The target was a DUF2642 domain-containing protein from the Cyanobacteriota/Melainabacteria group, or possibly one domain of it. The site spanned a helical stretch, several strands and nearby loops, mixing charged, polar and hydrophobic side chains.

Target sequence: MSNVSKERLFLRQWVGERVLVVTVEHGNYSGILTNIVFDQGNRLIYIMLDDKQCLNFDQIIEITLSK

The binder was an antibody Fv, which started as: VH: QVQLVQSGAEVKKPGASVKVSCKASGYTFTDYLMHWVRQAPGQGLEWMGYIDIEIDHEKYNEKFKGKATMTSDTSASTAYMELSSLRSDDTAVYYCARSSELGGLSFAYWGQGTTVTVSS VL: DIVMTQSPSTLSASVGDRVTITCKASQSILLFLAWYQQKPGKAPKLLISDASSLESGVPSRFSGSGSGTEFTLTISSLQPDDFATYFCQQDYKPGLTFGQGTKLEIK

Folding the sequences together gives this model.
């Protein structure tokens, strides 16, 4: 099991992998990381799990790979 | 100075296996992805996959699942790629390449290449 | 997979010429494109990352531009050392893919 801090994380390598995402206010989400969405300045704004669950990057505490 | 030094050329018969090594120096081995890229004679470049050594996670190009196995030995700062059930169309130069950034997907550093020749 | 298509496949030019190589992606890859130079018998050398960021030690005559689906590599004044094969690569997401290459030859 591996943990990666948000500051070190390069998420694009994990597209297509199952992840566990912990968010502020006790959020826990699991699914396939399908999309990473950027604004016009190429700044990461949210990720998507299973092509439908949007999670704001600003609210993510931790992302880990899960099998 | 980042340096990737690969094992020497191999000549194999169909059905055999080969294990190519890539010894890394000049950086913290576990901090970066190690990618493998092949180039068949006179052809372009083809990404095979990577190993994330820190978390012991591999991602394979679908084309090479079941053909390639990527491993590492952190005590030797060495990555390995094993090709099984070799066929003549596995003849290629195989490169290890370190990501430019920690989790990066472009390749700032390359090994010198290992030629694998499969002939009957 | 994201298909990367380079044009032209072969380019003949003289020392001093300005040359441009084009790379098209089958879907948007934002700015996540790299350019490589490869000489015979050698590993590829990274020239440009993030479409336009010149790698350390690469001569300033090399430049890259583009975003989305269309990208260019430009050599402003061709030198003898620049005759090689050039590849683009999307590094947007796994299933990483390269263009088929552009061989730059002396005229």
């Amino acid at each position: 099991m591996s943990n990666v801090s948000k500051e070190r994380l390069f998420l694009r390598q994990w597209v297509g992998e199952r992840v566990l995402v912990v968010t502020v206010e006790h959020g826990n989400y699991s699914g396939i990381l399908t999309n990473i969405v950027f604004d016009q300045g190429n700044r990461l704004i949210y990720i998507m799990l299973d092509d439908k669950q949007c999670l704001n990057f600003d609210q993510i505490i931790e992302i880990t790979l899960s099998k | 100075q980042v340096q990737l030094v690969q094992s020497g050329a191999e000549v194999k018969k169909p059905g055999a296996s080969v294990k190519v090594s890539c010894k890394a120096s000049g950086y913290t081995f576990t901090d970066y992805l190690m990618h493998w890229v092949r180039q068949a004679p006179g052809q372009g470049l083809e990404w095979m996959g990577y190993i994330d050594i820190e978390i012991d996670h591999e991602k394979y190009n679908e084309k090479f699942k079941g053909k390639a196995t990527m491993t590492s030995d952190t005590s030797a700062s060495t990555a390995y790629m094993e090709l099984s059930s070799l066929r003549s169309d596995d003849t290629a130069v195989y490169y290890c390449a370190r990501s430019s950034e920690l989790g990066g997907l472009s390749f700032a550093y390359w090994g010198q290449g290992t030629t694998v020749t499969v002939s009957s | 997979d994201i298909v990367m298509t380079q044009s032209p496949s072969t380019l003949s030019a003289s020392v001093g010429d300005r040359v441009t190589i084009t790379c098209k992606a089958s879907q948007s890859i934002l700015l996540f494109l790299a350019w490589y130079q490869q000489k015979p018998g050698k590993a590829p050398k990274l020239l440009i990352s993030d479409a336009s960021s010149l790698e350390s030690g690469v001569p300033s005559r090399f430049s890259g531009s583009g975003s989305g689906t269309e990208f260019t590599l430009t050599i402003s004044s061709l030198q003898p050392d620049d005759f090689a094969t050039y590849f683009c690569q999307q590094d947007y997401k796994p299933g990483l893919t390269f263009g088929q290459g552009t061989k730059l030859e002396i005229k």

Every structure and effect on binding here was a computational prediction, presumably a reasonable guess but never a measurement. Numbering runs sequentially along each chain, without an antibody scheme. Binder residues are marked VH or VL, and the rest belong to the target.

Round 1 tried VH Y50L in CDR-H2, where the tyrosine lay against the target's Gln13 and hydrogen-bonded to its backbone. The predicted outcome, compared with the starting design, was a loss. The variant could not be placed reliably on the target, so its contacts were unknown. Leucine's side chain cannot form hydrogen bonds, which may have made it a poor neighbor for Gln13.

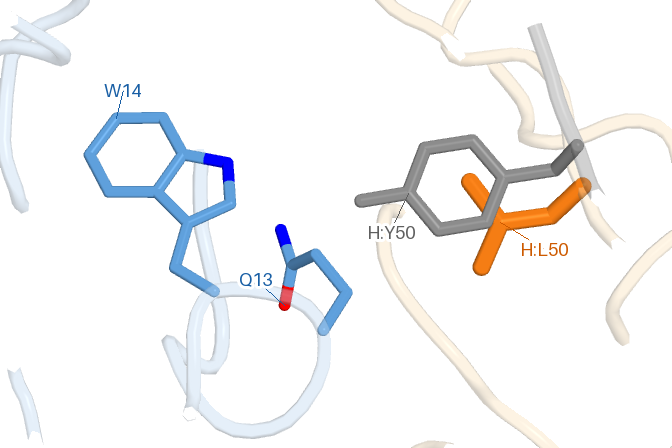
VH Y50L near Gln13 and Trp14, with the old side chain in gray, the new one in orange and target residues in blue. Here and below, any dashes link polar atoms that lie close in one sampled model; the text follows the consensus of the predictions, so the two can differ.

Round 2 made VH K59N, also in CDR-H2, replacing a lysine that formed a salt bridge with Glu17. My read on the prediction: probably a loss in affinity. No trustworthy complex emerged, but asparagine is short and neutral and could not have kept that charge pairing.

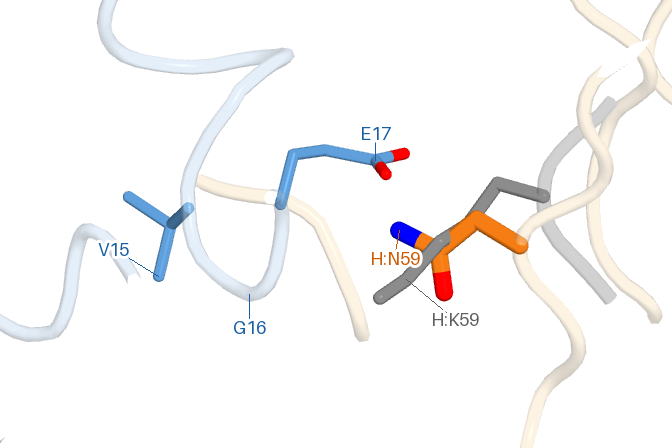
VH K59N beside the target's Val15, Gly16 and Glu17.

Round 3 moved to CDR-H3 with VH E101L, at a glutamate that rested against Phe10. The computed consequence was that binding worsened. Leucine might seem a natural partner for an aromatic ring, yet the binder's placement became uncertain. Perhaps the glutamate's polar tip suited a position partly exposed to water.

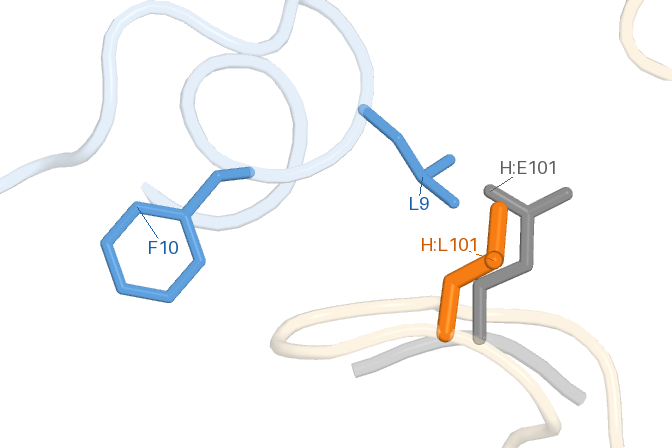
VH E101L with the target's Leu9 and Phe10.

Round 4 revisited that glutamate next to Phe10, this time keeping its charge. The binder was modified through VH E101D, and its predicted affinity fell. There was no dependable structure to inspect. Since aspartate is one carbon shorter, the two replacements together suggested that both reach and polarity mattered here.

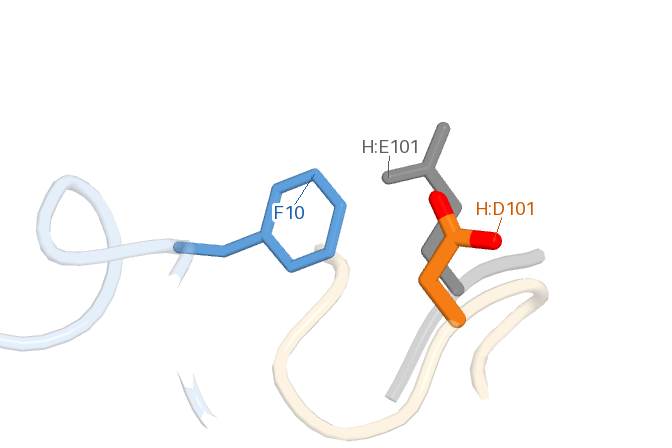
VH E101D next to the target's Phe10.

Round 5 tested VL F32L in CDR-L1, where the phenylalanine touched both Arg12 and Phe38. Against the best design so far, still the original, the modelled outcome was a loss. The new contacts could not be established. A flat ring can stack with both arginine and another aromatic ring, and branched leucine probably filled that role poorly.

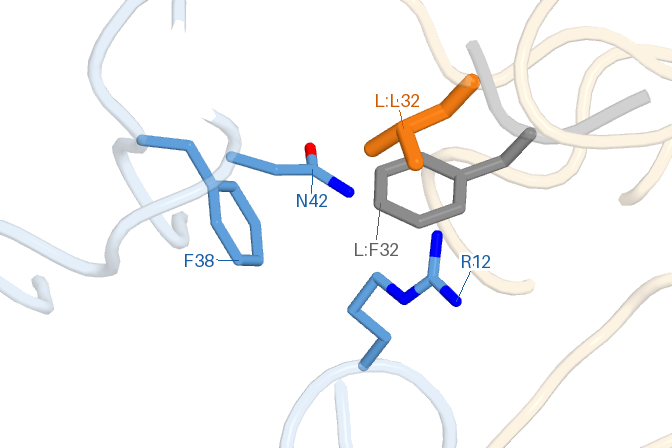
VL F32L among the target's Arg12, Phe38 and Asn42.

Round 6 tried VH Y50S, returning to the tyrosine that hydrogen-bonded to the backbone of Gln13. I read this prediction as a probable drop in affinity. The bound arrangement was again unresolved. Serine kept a hydroxyl group, but possibly held it too close to its own backbone to reach the target.

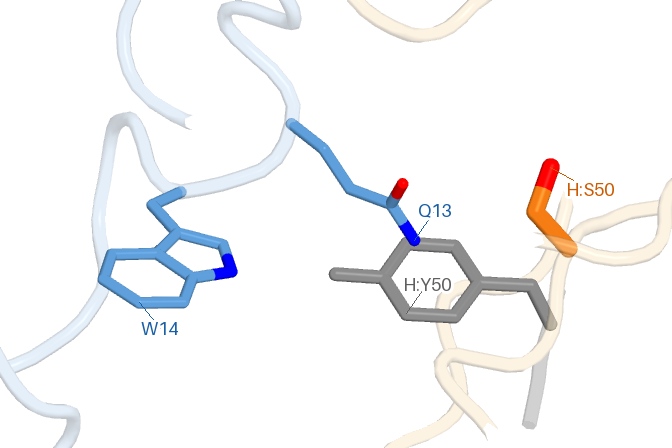
VH Y50S with the target's Gln13 and Trp14.

Round 7 introduced VH G103I in CDR-H3, at a glycine that only grazed Phe10 and Gln13. With this replacement, predicted binding weakened. Without a credible complex the cause stayed open, though a bulky, branched isoleucine could have crowded the interface or prevented a loop shape that glycine allowed.

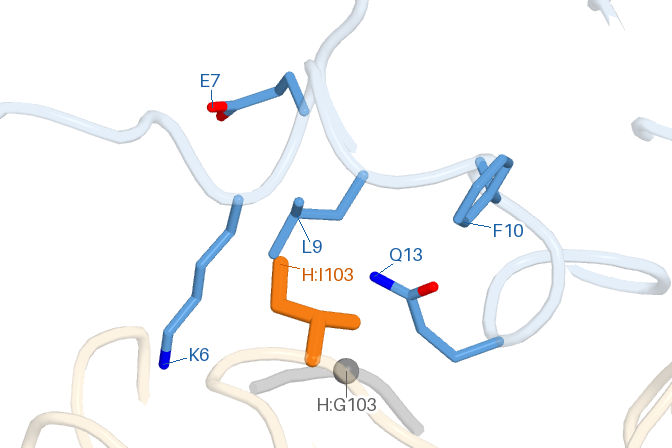
VH G103I near the target's Lys6, Glu7, Leu9, Phe10 and Gln13.

Round 8 concerned a CDR-L1 leucine that leaned on Phe38. The replacement was VL L30F, and predicted affinity rose sharply. The new ring kept the Phe38 contact and also reached Val37. Elsewhere, VL Asp91 gained a salt bridge with Arg12, and VL Tyr92 settled against the same arginine. The larger side chain probably covered this hydrophobic stretch of strand more fully, which may have helped seat CDR-L3. This became the best design so far, and VL L30F was carried forward.

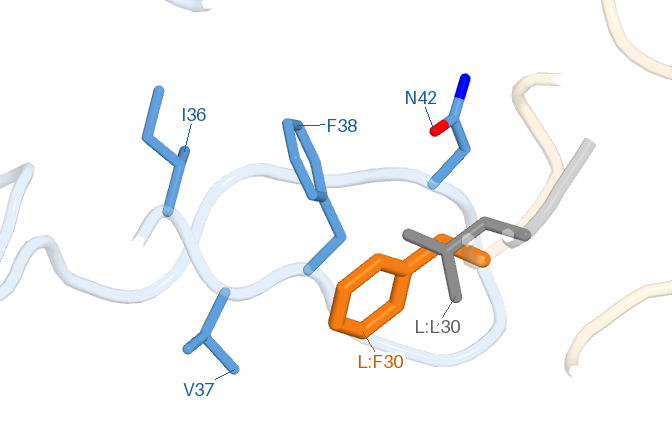
VL L30F alongside the target's Ile36, Val37, Phe38 and Asn42.

Round 9 added VH K59R, exchanging the lysine paired with Glu17 for another positive residue. Relative to the best design so far, the computed outcome was a wash. Arginine kept the salt bridge, lay against Glu17 and hydrogen-bonded to the backbones of Gln13 and Val15, while VH Leu33 lost touch with Gln13. Those changes may have cancelled out. Taken with the asparagine result, this pointed to positive charge as the useful feature. The lysine stayed.

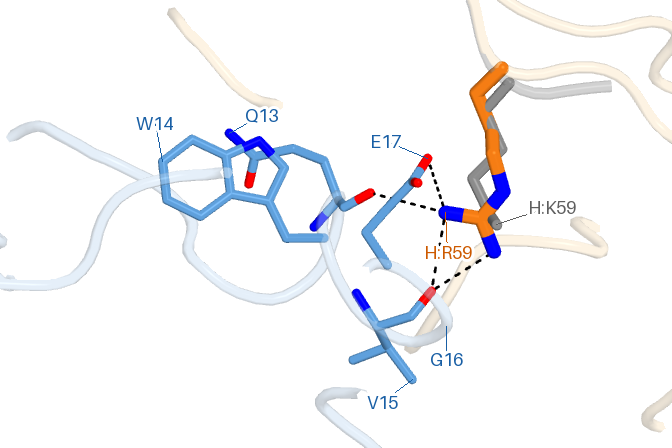
VH K59R along the target's stretch from Gln13 to Glu17.

Round 10 tried VL P94L in CDR-L3, where the proline sat against Gln13. My read on the modelling: probably a large loss in affinity. No convincing bound structure was found. Proline is compact and restricts the backbone, so leucine may have altered the loop's shape while also demanding more room.

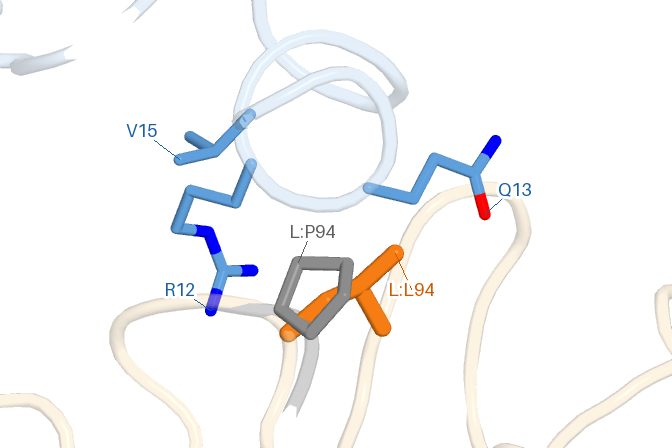
VL P94L with the target's Arg12, Gln13 and Val15.

Round 11 went next door with VL K93E, reversing the charge of a lysine that contacted Val15. The predicted consequence was much worse binding. The variant had no reliable placement, and the lysine had shown no salt bridge whose loss would explain the result. Glutamate may simply have been a poorer neighbor for valine than lysine's long hydrocarbon stem.

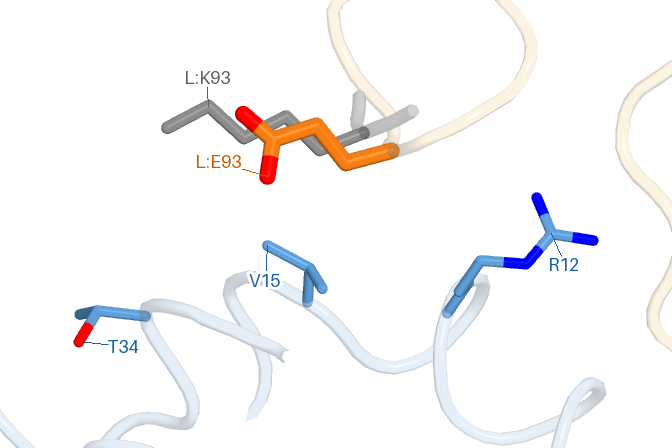
VL K93E near the target's Arg12, Val15 and Thr34.

Round 12 involved VL Tyr92 in CDR-L3, which rested on Arg12, bonded to it through its own backbone, and also hydrogen-bonded to the backbone of Ile36. The binder was changed through VL Y92E, and its expected affinity fell steeply. The geometry was too uncertain to interpret, but glutamate probably could not match the tyrosine's broad surface or its reach toward Ile36. Having an arginine nearby was apparently not enough to make an acid welcome.

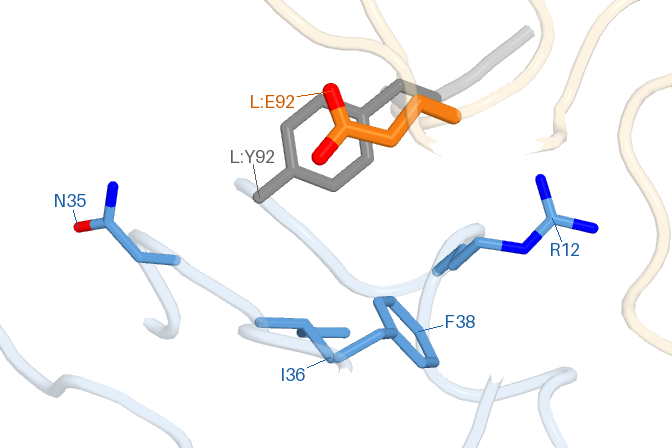
VL Y92E among the target's Arg12, Asn35, Ile36 and Phe38.

Round 13 made VH Y50N, at the CDR-H2 tyrosine that still lay against Gln13 and bonded to its backbone. Compared with the best design so far, the predicted outcome was a large gain. Asparagine made its own hydrogen bond to Gln13. Around it, VH Asp52 gained a salt bridge with Arg8, and both VH Asp52 and VH Leu33 came up against Phe10. In exchange, Arg12 lost its salt bridge with VL Asp91, along with its packing and backbone hydrogen bond with VL Tyr92.

A compact amide may have satisfied Gln13 while letting VH settle closer to Arg8 and Phe10, where leucine lacked the polarity and serine the reach. Those two were tested before VL L30F was present, however, so the comparison was imperfect. VH Y50N joined VL L30F in the best design so far.

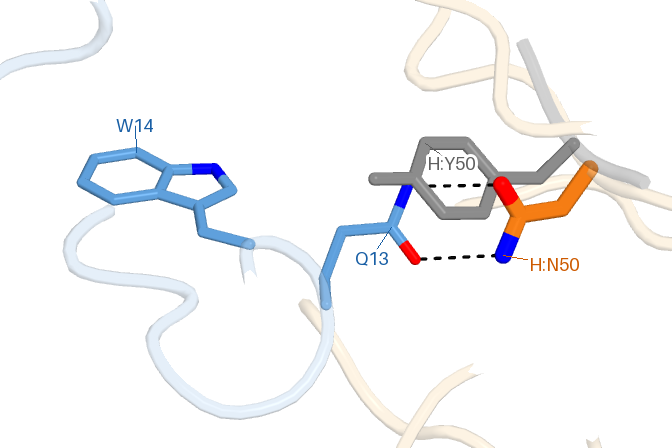
VH Y50N beside the target's Gln13 and Trp14.

Round 14 tested VL P94G, removing the proline ring that touched Gln13. My reading of the prediction: probably weaker affinity. Glycine only brushed Arg12. VH Lys59 gained a hydrogen bond to the backbone of Gln13 and VH Leu102 reached Leu9, but VH Asp52 lost its hold on Arg8 and Phe10, and VH Glu54 no longer lay against Arg8. A more flexible CDR-L3 may have let the whole Fv shift. The proline was kept.

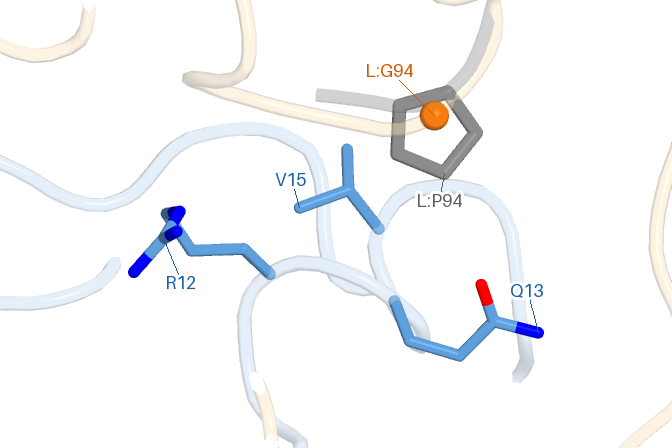
VL P94G with the target's Arg12, Gln13 and Val15.

Round 15 changed the same proline beside Gln13, repeating VL P94L with VH Y50N now in place. With that modification, computed affinity dropped a long way. Leucine still touched Gln13, yet VH Leu33 and VH Asp52 both parted from Phe10, and the salt bridge between VH Asp52 and Arg8 disappeared. Both a smaller and a larger residue had now disturbed contacts on the other chain, suggesting that the proline helped set the angle at which the Fv met the target.

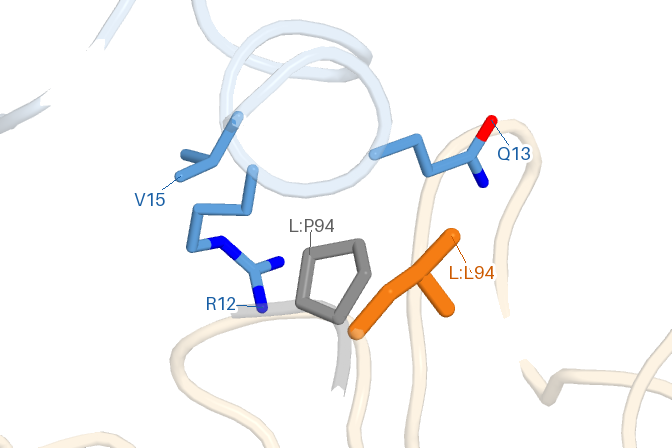
VL P94L shown near the target's Arg12, Gln13 and Val15.

The best design overall came from round 13. It carried VL L30F and VH Y50N, had a confidently modelled interface, and was predicted to bind far better than the start.

Final sequence: VH: QVQLVQSGAEVKKPGASVKVSCKASGYTFTDYLMHWVRQAPGQGLEWMGNIDIEIDHEKYNEKFKGKATMTSDTSASTAYMELSSLRSDDTAVYYCARSSELGGLSFAYWGQGTTVTVSS VL: DIVMTQSPSTLSASVGDRVTITCKASQSIFLFLAWYQQKPGKAPKLLISDASSLESGVPSRFSGSGSGTEFTLTISSLQPDDFATYFCQQDYKPGLTFGQGTKLEIK

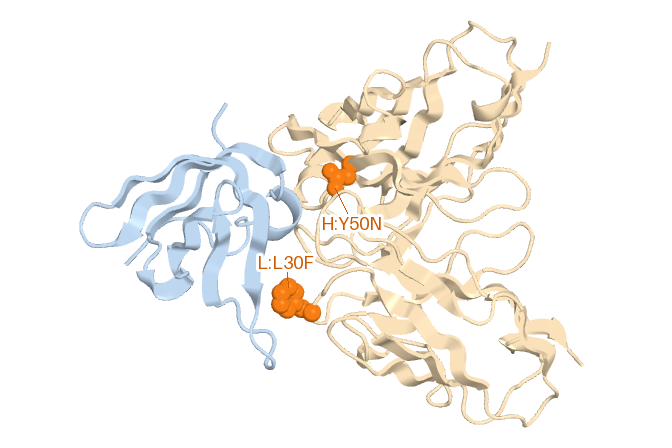
The whole final complex, with the target in pale blue, the binder in pale orange and the side chains changed by VL L30F and VH Y50N as orange spheres.

Against this target, the predictions favored aromatic side chains around Phe38: VL Phe30 spanning Val37 and Phe38, VL Phe32 touching Phe38 and Arg12, and VL Tyr92 meeting Phe38 and Ile36. At Gln13, they favored the compact, hydrogen-bonding VH Asn50 and the rigid VL Pro94. Opposite Glu17, they preferred a positive charge at VH position 59, with lysine and arginine about equal. The final model also paired Arg8 with VH Asp52 and VH Glu54, covered Phe10 with VH Leu33 and VH Leu102, and set VH Leu105 against Arg12 and Gln13, although those positions were never varied.

The predictions argued against leucine or serine at VH position 50, neutral asparagine at VH position 59, leucine in place of VL Phe32, and glutamate at VL positions 92 or 93. They also favored leaving VH Glu101, VH Gly103 and VL Pro94 alone. Both predicted gains came with new contacts away from the replaced residue, so a replacement here was best judged by how the whole Fv sat on the target.